Mutating a minibinder against a Rhodobacter sulfotransferase

The binder covers a surface where helices and loops meet, presenting a mixture of aromatic rings, prolines and charged side chains. That surface belongs to a sulfotransferase family protein from Rhodobacter, and the minibinder has 68 residues and three helices. Nothing here is measured in a lab: structures and outcomes alike are computed.

Target sequence: MQVFLHLGLHKTGTSSAQLFLQENRELVWPRAALVLPGRIRAVEQAVFAHHYDRDAGSLAAITAAMRDFLGTLVLGPKRRIVISSENLLGPMPRGLTPAPYPDAAAILRALIAGFDHFDWPVEVTPYLSTRAQDPWVESLWAHHVRKDQPIPFLEDLETFRSRMTRISQAEQIDLLRRDPAGLRLVTQDVSGFDGLPFGAGQPFLDFLGLRPDQRAALRPVSRRNVAPPRAVTEALLALNRQGLGEAALAAAKRALLAEAGQDRTSEEDEA

Starting binder: SLKKALKKMIFFLRGEEQLDDDDEDEDEDEEAKAAKKFRRELIRLLAKRYKKVAKAEGDSEEDIEAFM

The predicted pose of the binder on its target:
């Protein structure tokens, strides 16, 4: 049994990849179980619980959640599984920890251990989409500023960047590759997607092993992860700082984004 | 401590909010909408309490804002 485990990272084109898989599900589903966000919530919750409170047994709870989830699927020794969720190494980074994804190696080991109960061999290929440090940090910041949340995000880019540079994305990935769990880790930088026929979907095609006629039937998906101009995010931050009530803030942000040509369907990065 | 307990509760509720944002469904019923609204109000209440407790313990405004 072969598993392609897309673990993130946040703000690296994950929604485009998930949209590609969803739009082509009729070609994917006969060859692989397709698991997107929403189907794997119990595992995501166990990862988040470990992130927030690393009590005794929190890693074992991740393993148990994965094992229980796999029990809901119809699987066999020749079946493929595609899992894509940017939340499987932890919540979206807010710069509150030295590493953006603390304990990633232990979390990955716990996730993989959830497959260690079948009567047949299982090969898990972890996959991370990646992004250059500076644009990645700005995309995280822009998301936190724009997000409709109960407590508006108030930090400017320079302050957020200073908290996010203690351990870079590249250093996080290097630490993961040094762990035995990272031995099979595959990465693809988002800068490489524009050169690929199926963009963010391309790494999944290399795993799926479709026939030539099936590959010819695949639908390409337009890239949707254009970040807003920095000036737009700075204007949104100024709104967050005005002390508006929730409804007034949401309305002001909608008006700002509409005036700037940054409506929700064109401009939002994937979660 | 009270500060640590408040932080854990806020973290947990924020995590649930992030996962709900990823799973948003147009067919969401009124009970689910009310539960999300209650969670948002609870986050605000706990954050207000956390801010008071953290200030009383001498935490810097910078550290409090970063958590918030």
């Amino acid at each position: 049994m072969q598993v392609f485990l897309h673990l993130g990272l946040h703000k690296t084109g994950t929604s485009s990849a998930q949209l590609f898989l969803q739009e082509n599900r009729e070609l994917v589903w006969p060859r692989a179980a397709l698991v997107l966000p929403g189907r794997i919530r119990a595992v995501e919750q166990a990862v988040f619980a470990h992130h927030y409170d690393r009590d005794a047994g929190s890693l074992a709870a991740i393993t148990a959640a994965m094992r229980d989830f796999l029990g809901t699927l119809v699987l066999g020794p020749k079946r493929r599984i595609v899992i894509s969720s940017e939340n499987l190494l932890g919540p979206m980074p807010r710069g509150l920890t030295p590493a953006p994804y603390p304990d990633a190696a232990a979390i990955l080991r716990a996730l993989i251990a959830g497959f260690d109960h079948f009567d047949w061999p299982v090969e898990v290929t972890p996959y991370l989409s990646t992004r250059a440090q500076d644009p990645w940090v700005e995309s995280l910041w822009a998301h936190h500023v724009r997000k409709d949340q109960p407590i508006p995000f108030l930090e400017d880019l320079e302050t957020f960047r200073s908290r996010m540079t203690r351990i870079s994305q590249a250093e996080q990935i290097d630490l993961l590759r040094r762990d035995p769990a990272g031995l099979r880790l595959v990465t693809q930088d988002v800068s490489g997607f524009d050169g690929l026929p199926f963009g963010a979907g391309q790494p999944f095609l290399d795993f799926l092993g479709l026939r030539p006629d099936q590959r010819a039937a695949l639908r390409p998906v337009s890239r949707r992860n254009v970040a807003p101009p920095r000036a737009v995010t700075e204007a949104l931050l100024a709104l967050n700082r005005q002390g508006l009530g929730e409804a007034a803030l949401a309305a002001a942000k909608r008006a700002l984004l509409a005036e700037a040509g940054q409506d929700r369907t064109s401009e939002e990065d994937e979660a | 401590s009270l500060k640590k307990a408040l932080k854990k509760m806020i973290f947990f509720l924020r995590g649930e909010e992030q996962l709900d944002d990823d799973d948003e469904d147009e067919d969401e019923d009124e009970e689910a909408k009310a539960a999300k609204k209650f969670r948002r109000e609870l986050i605000r209440l706990l954050a207000k309490r956390y801010k008071k407790v953290a200030k009383a313990e001498g935490d810097s405004e910078e550290d409090i804002e970063a958590f918030m």

Every mutation is in the binder. Each mutant is built on, and compared with, the incumbent, meaning the best design so far.

1. Is F11H+F67G a pair to regret ordering? Probably; predicted binding gets worse. In helix 1, F11 rests against target Y52 and L96, whereas histidine reaches only Y52. In helix 3, glycine gives up a faint contact with target L96. Reduced hydrophobic cover may explain the loss, though either mutation could be responsible.

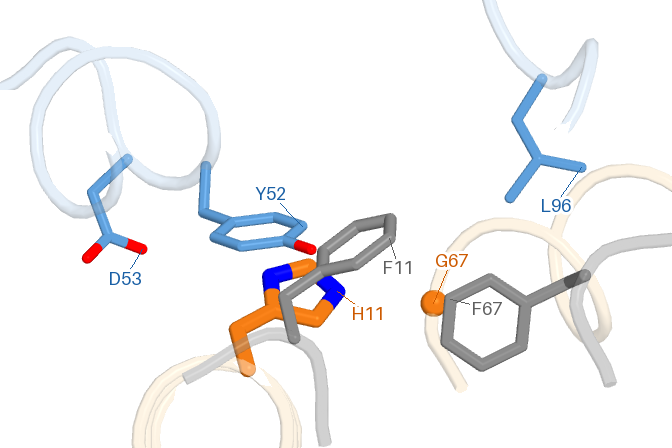
F11H+F67G near target Y52, D53 and L96, with old side chains in gray, new ones in orange and target residues in blue. Each close-up shows one of several predicted models, with close polar atoms joined by dashes; some don't hold up in repeat predictions, and the text doesn't count them.

2. Does R14N+D20W raise, lower or preserve predicted binding? It lowers it sharply. Both sites lie in helix 1, where R14 sits near the like-charged target R94 and D20 forms a salt bridge with target R41. Tryptophan cannot supply that negative charge, but the mutant has no reliable modelled placement, so the cause stays uncertain.

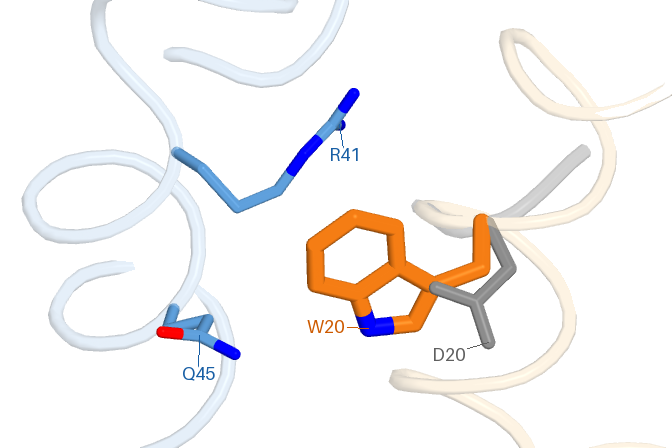
D20W beside target R41 and Q45.

3. Does F11Y+R40F favor or disfavor binding? It does neither in the prediction, and the incumbent stays. Y11 still lies against target Y52 and L96. In helix 2, phenylalanine gives up R40's salt bridges to target D148 and E246 but packs against both, along with Q149 and P150. Packing may compensate for the lost charge pairs.

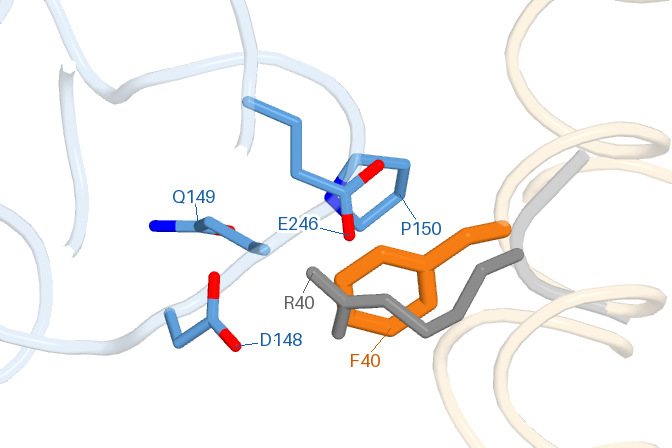
R40F with target D148, Q149, P150 and E246.

4. True or false: D20Y+D22E strengthens predicted binding? False; it gets weaker. Y20 trades the salt bridge to target R41 for packing and a hydrogen bond to target Q45, while binder E16 also loses its bridge to R41. At the end of helix 1, E22 drops the hydrogen bond to target N87. These lost polar links plausibly outweigh the new contacts.

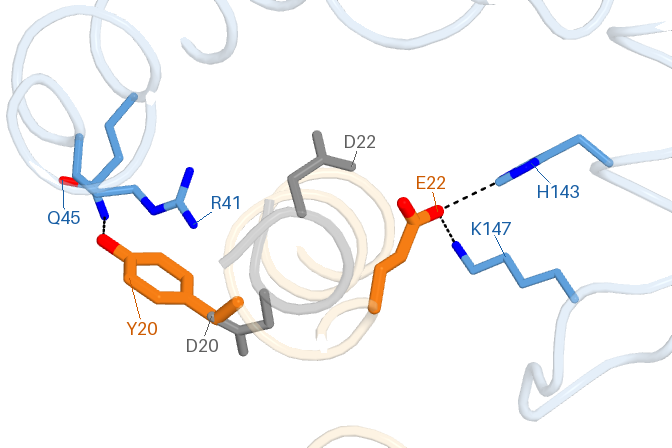
D20Y+D22E near target R41, Q45, H143 and K147, with the old binder laid onto the new pose.

5. Would ordering K7M+D22S be a mistake? No, it improves predicted binding. Position 7 in helix 1 makes no lasting target contact with either side chain. Serine keeps D22's hydrogen bond to target N87 while removing a negative charge beside target E86. Relief of repulsion is the likelier explanation, although it is not isolated. Both mutations enter the incumbent.

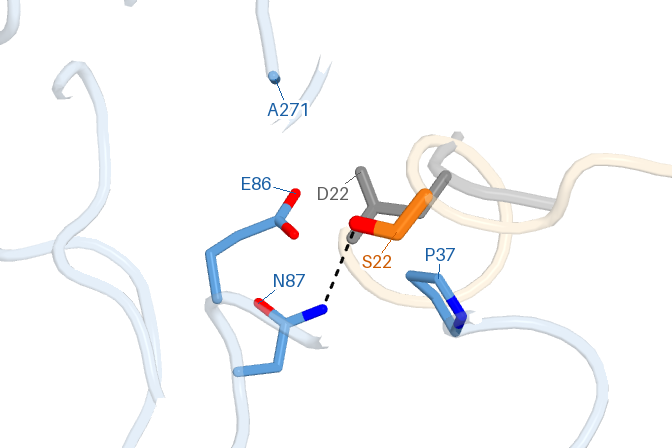
D22S beside target P37, E86 and N87.

6. Is binding raised, lowered or preserved by G15A+M68L? It is predicted to rise. Glycine in helix 1 only grazes target F48 and Y52, whereas alanine's methyl group settles against F48, and binder F11 now meets that ring too. The terminal L68 makes a backbone hydrogen bond to target R94. Snugger packing and alanine's preference for helices may both help. Both mutations are carried forward.

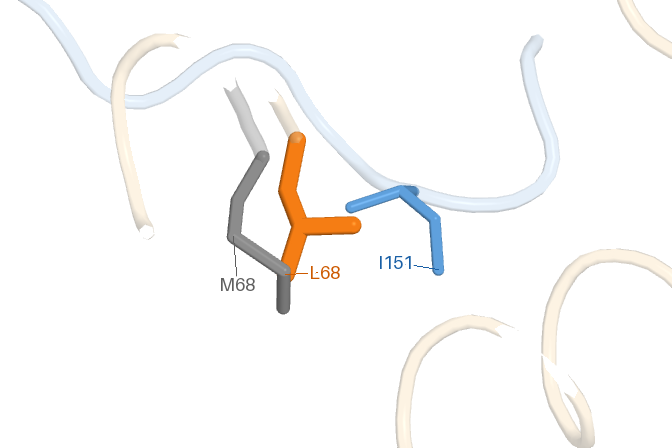
M68L near target I151.

7. Does F11Y+R44K work for or against binding? The prediction goes strongly against it. F11 now nestles among target F48, H51, Y52 and P91, but tyrosine retains only Y52. In helix 2, K44 keeps the salt bridge to target E246. The tyrosine tolerated in mutant 3 may fit this altered arrangement poorly.

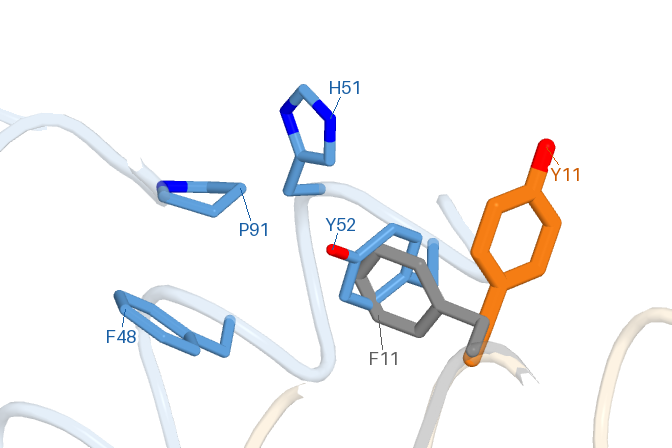
F11Y with target F48, H51, Y52 and P91.

8. True or false: R14K+Q18E tightens binding? False; predicted binding is much weaker. Lysine leaves a positive charge near target R94, as before. In helix 1, Q18 hydrogen-bonds to target H10, N87 and the M92 backbone, and glutamate keeps only the last of these. The site probably prefers a neutral amide, which can both donate and accept hydrogen bonds.

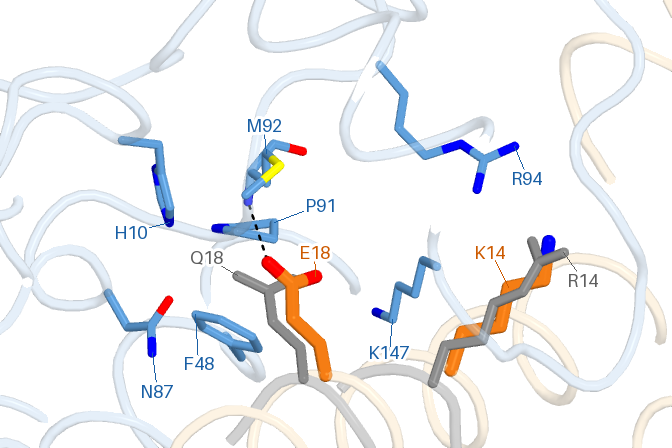
R14K+Q18E near target H10, N87, M92 and R94.

9. Is E62R+L68E an order to regret? Probably; predicted binding gets far worse. In helix 3, position 62 goes from no stable contact to brushing target T159 and S162. E68 loses the backbone hydrogen bond to target R94 and only skims I151 and P152. A charge may suit those nonpolar neighbors badly, though such light contacts hardly explain so large a drop.

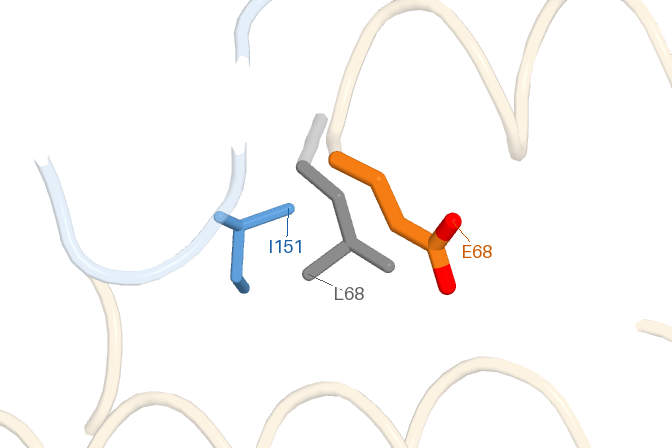
L68E near target I151.

10. Does R14Q+A47I raise, lower or preserve binding? It lowers it in the model. Glutamine removes the like-charge pairing with target R94 but makes no lasting contact. In helix 2, isoleucine touches target I151 just as alanine does. Binder Q18, meanwhile, loses its hydrogen bonds to target H10 and N87, suggesting that one or both mutations shift the fit.

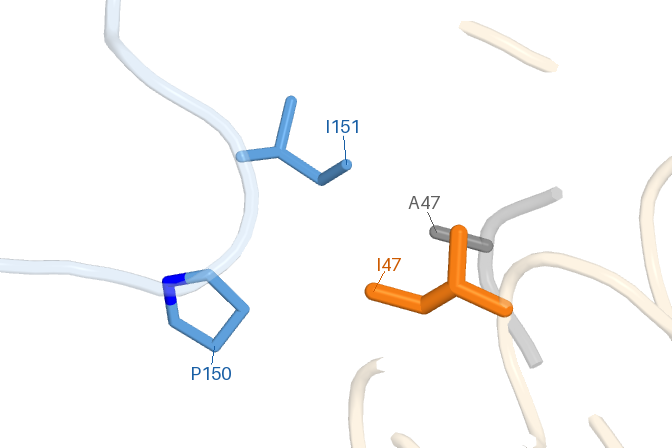
A47I beside target P150 and I151.

11. Is binding favored or disfavored by A15I+R40Y? It is heavily disfavored in the prediction. I15 touches target Q45 and Y52 as well as F48, but binder F11 loses F48. Y40 keeps a hydrogen bond to the target D148 backbone while forfeiting both salt bridges. Since an aromatic ring at 40 is tolerated in mutant 3, crowding at 15 is a reasonable suspect.

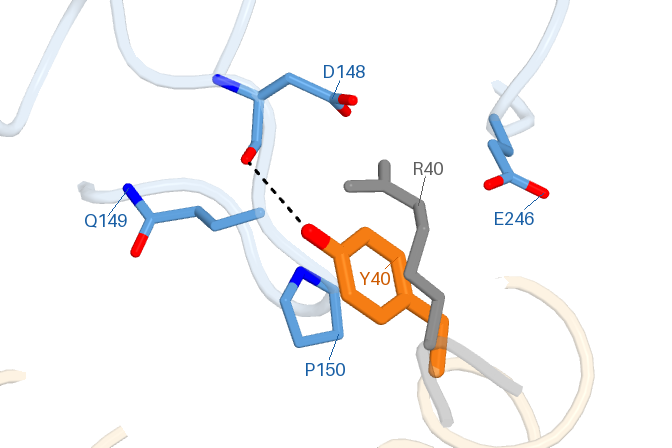
R40Y with target D148, Q149, P150 and E246.

12. True or false: D23E+A66L strengthens binding? False; predicted binding is essentially unchanged, and neither mutation is kept. In the loop after helix 1, E23 preserves the salt bridge to target R41 and reaches P37 and G38. In helix 3, L66 adds target L96 to alanine's contact with R163. Extra contacts need not bring a gain.

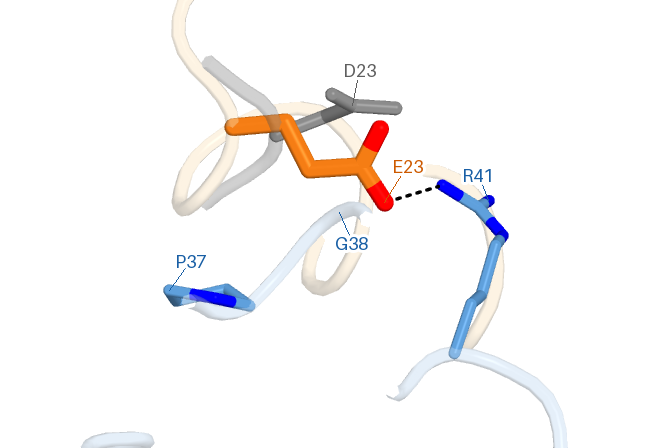
D23E near target P37, G38 and R41.

13. Would A15V+E17R be a regrettable order? Most likely; predicted binding falls steeply. In the incumbent's helix 1, A15 meets target F48 and E17 meets target P150. A branched valine might crowd the ring, and arginine reverses a charge, but the mutant's position is too uncertain for its contacts to settle the matter.

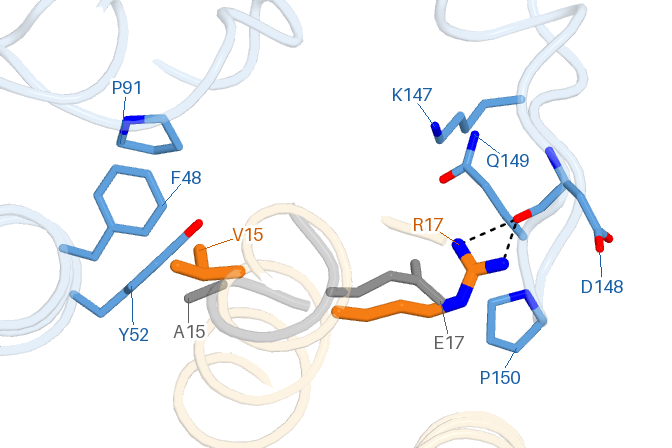
A15V+E17R near target F48, Y52, K147 and P150.

14. Does F38M+R44K raise, lower or preserve predicted binding? It preserves it, so the incumbent remains. Position 38 in helix 2 has no consistent target contact before or after. Like arginine, K44 lies against target P150 and forms a salt bridge with E246. Either positive side chain seems adequate, which points to F11Y as the likelier problem in mutant 7.

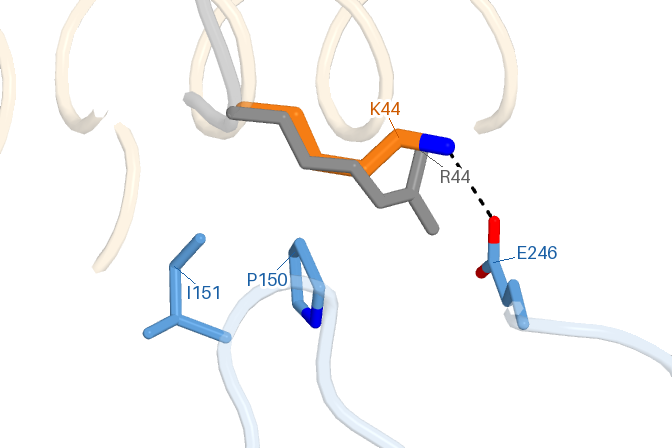
R44K with target P150, I151 and E246.

15. Does A15G+E16K favor or disfavor predicted binding? It strongly disfavors it. Glycine gives up alanine's packing on target F48. Next door in helix 1, lysine loses E16's salt bridge to target R41 and its hydrogen bond to Q45. Earlier incumbents manage with G15, so the charge reversal probably contributes substantially.

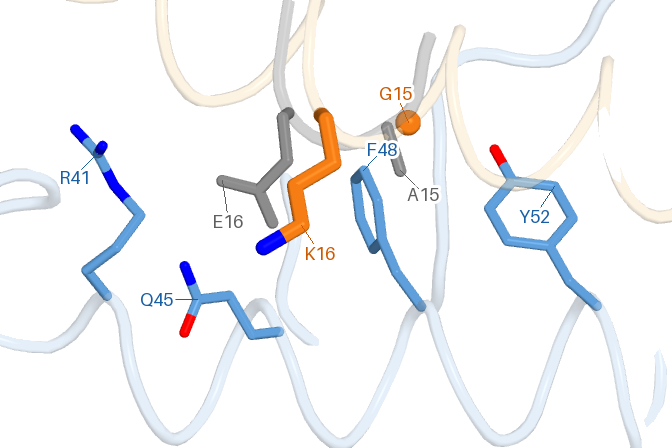
A15G+E16K near target R41, Q45, F48 and Y52.

16. True or false: F11Q+Q18R improves binding? False; it is predicted to be far weaker. Of F11's four target partners, Q11 retains only Y52. R18 gains a hydrogen bond to target Y52 but abandons those to H10, N87 and M92, and brings positive charge close to target R94. Both mutations plausibly hurt.

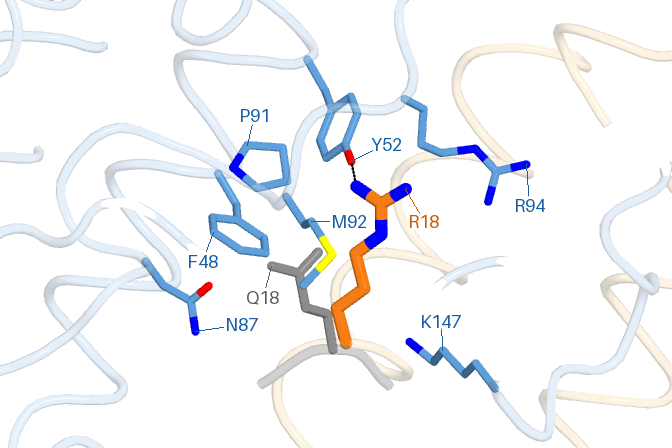
Q18R near target Y52, N87, P91, M92 and R94.

The best design overall is mutant 6, which carries K7M+G15A+D22S+M68L. It has a confidently modelled interface and better predicted binding than the starting binder.

Final binder: SLKKALMKMIFFLRAEEQLDDSDEDEDEDEEAKAAKKFRRELIRLLAKRYKKVAKAEGDSEEDIEAFL

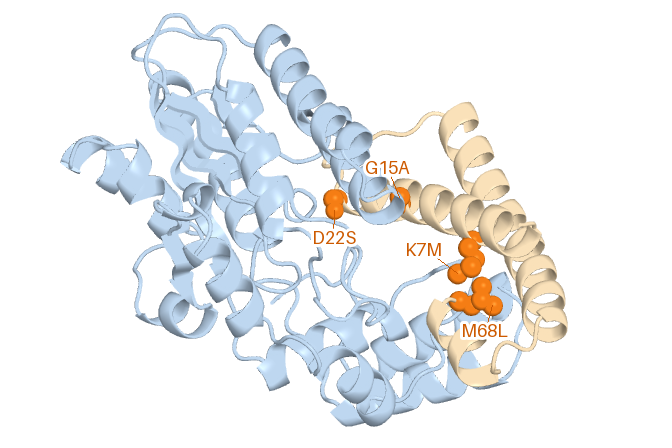
The whole final complex, with the target in pale blue, the binder in pale orange and side chains that differ from the start as orange spheres.

What does this target want? Because the mutations come in pairs, the preferences are inferred, but the predictions favor an interface carried mainly by helix 1. Binder F11 and a small A15 cover the aromatic patch around target F48 and Y52, helped by L19, which is never varied. Neutral Q18 supplies hydrogen bonds to target H10, N87 and M92. Acidic side chains at binder 16, 20 and 23 pair with target R41, while uncharged S22 suits target E86 and N87. In helix 2, arginine or lysine at 44 meets target E246, and R40 pairs with target D148 and E246, though its charge may be dispensable. The tail does well with leucine at 68.

The predictions argue against replacing F11 with polar side chains, placing branched ones at 15, or putting a charge at 18. They also discourage acids at 22 or 68, and giving up the acids at 16 and 20.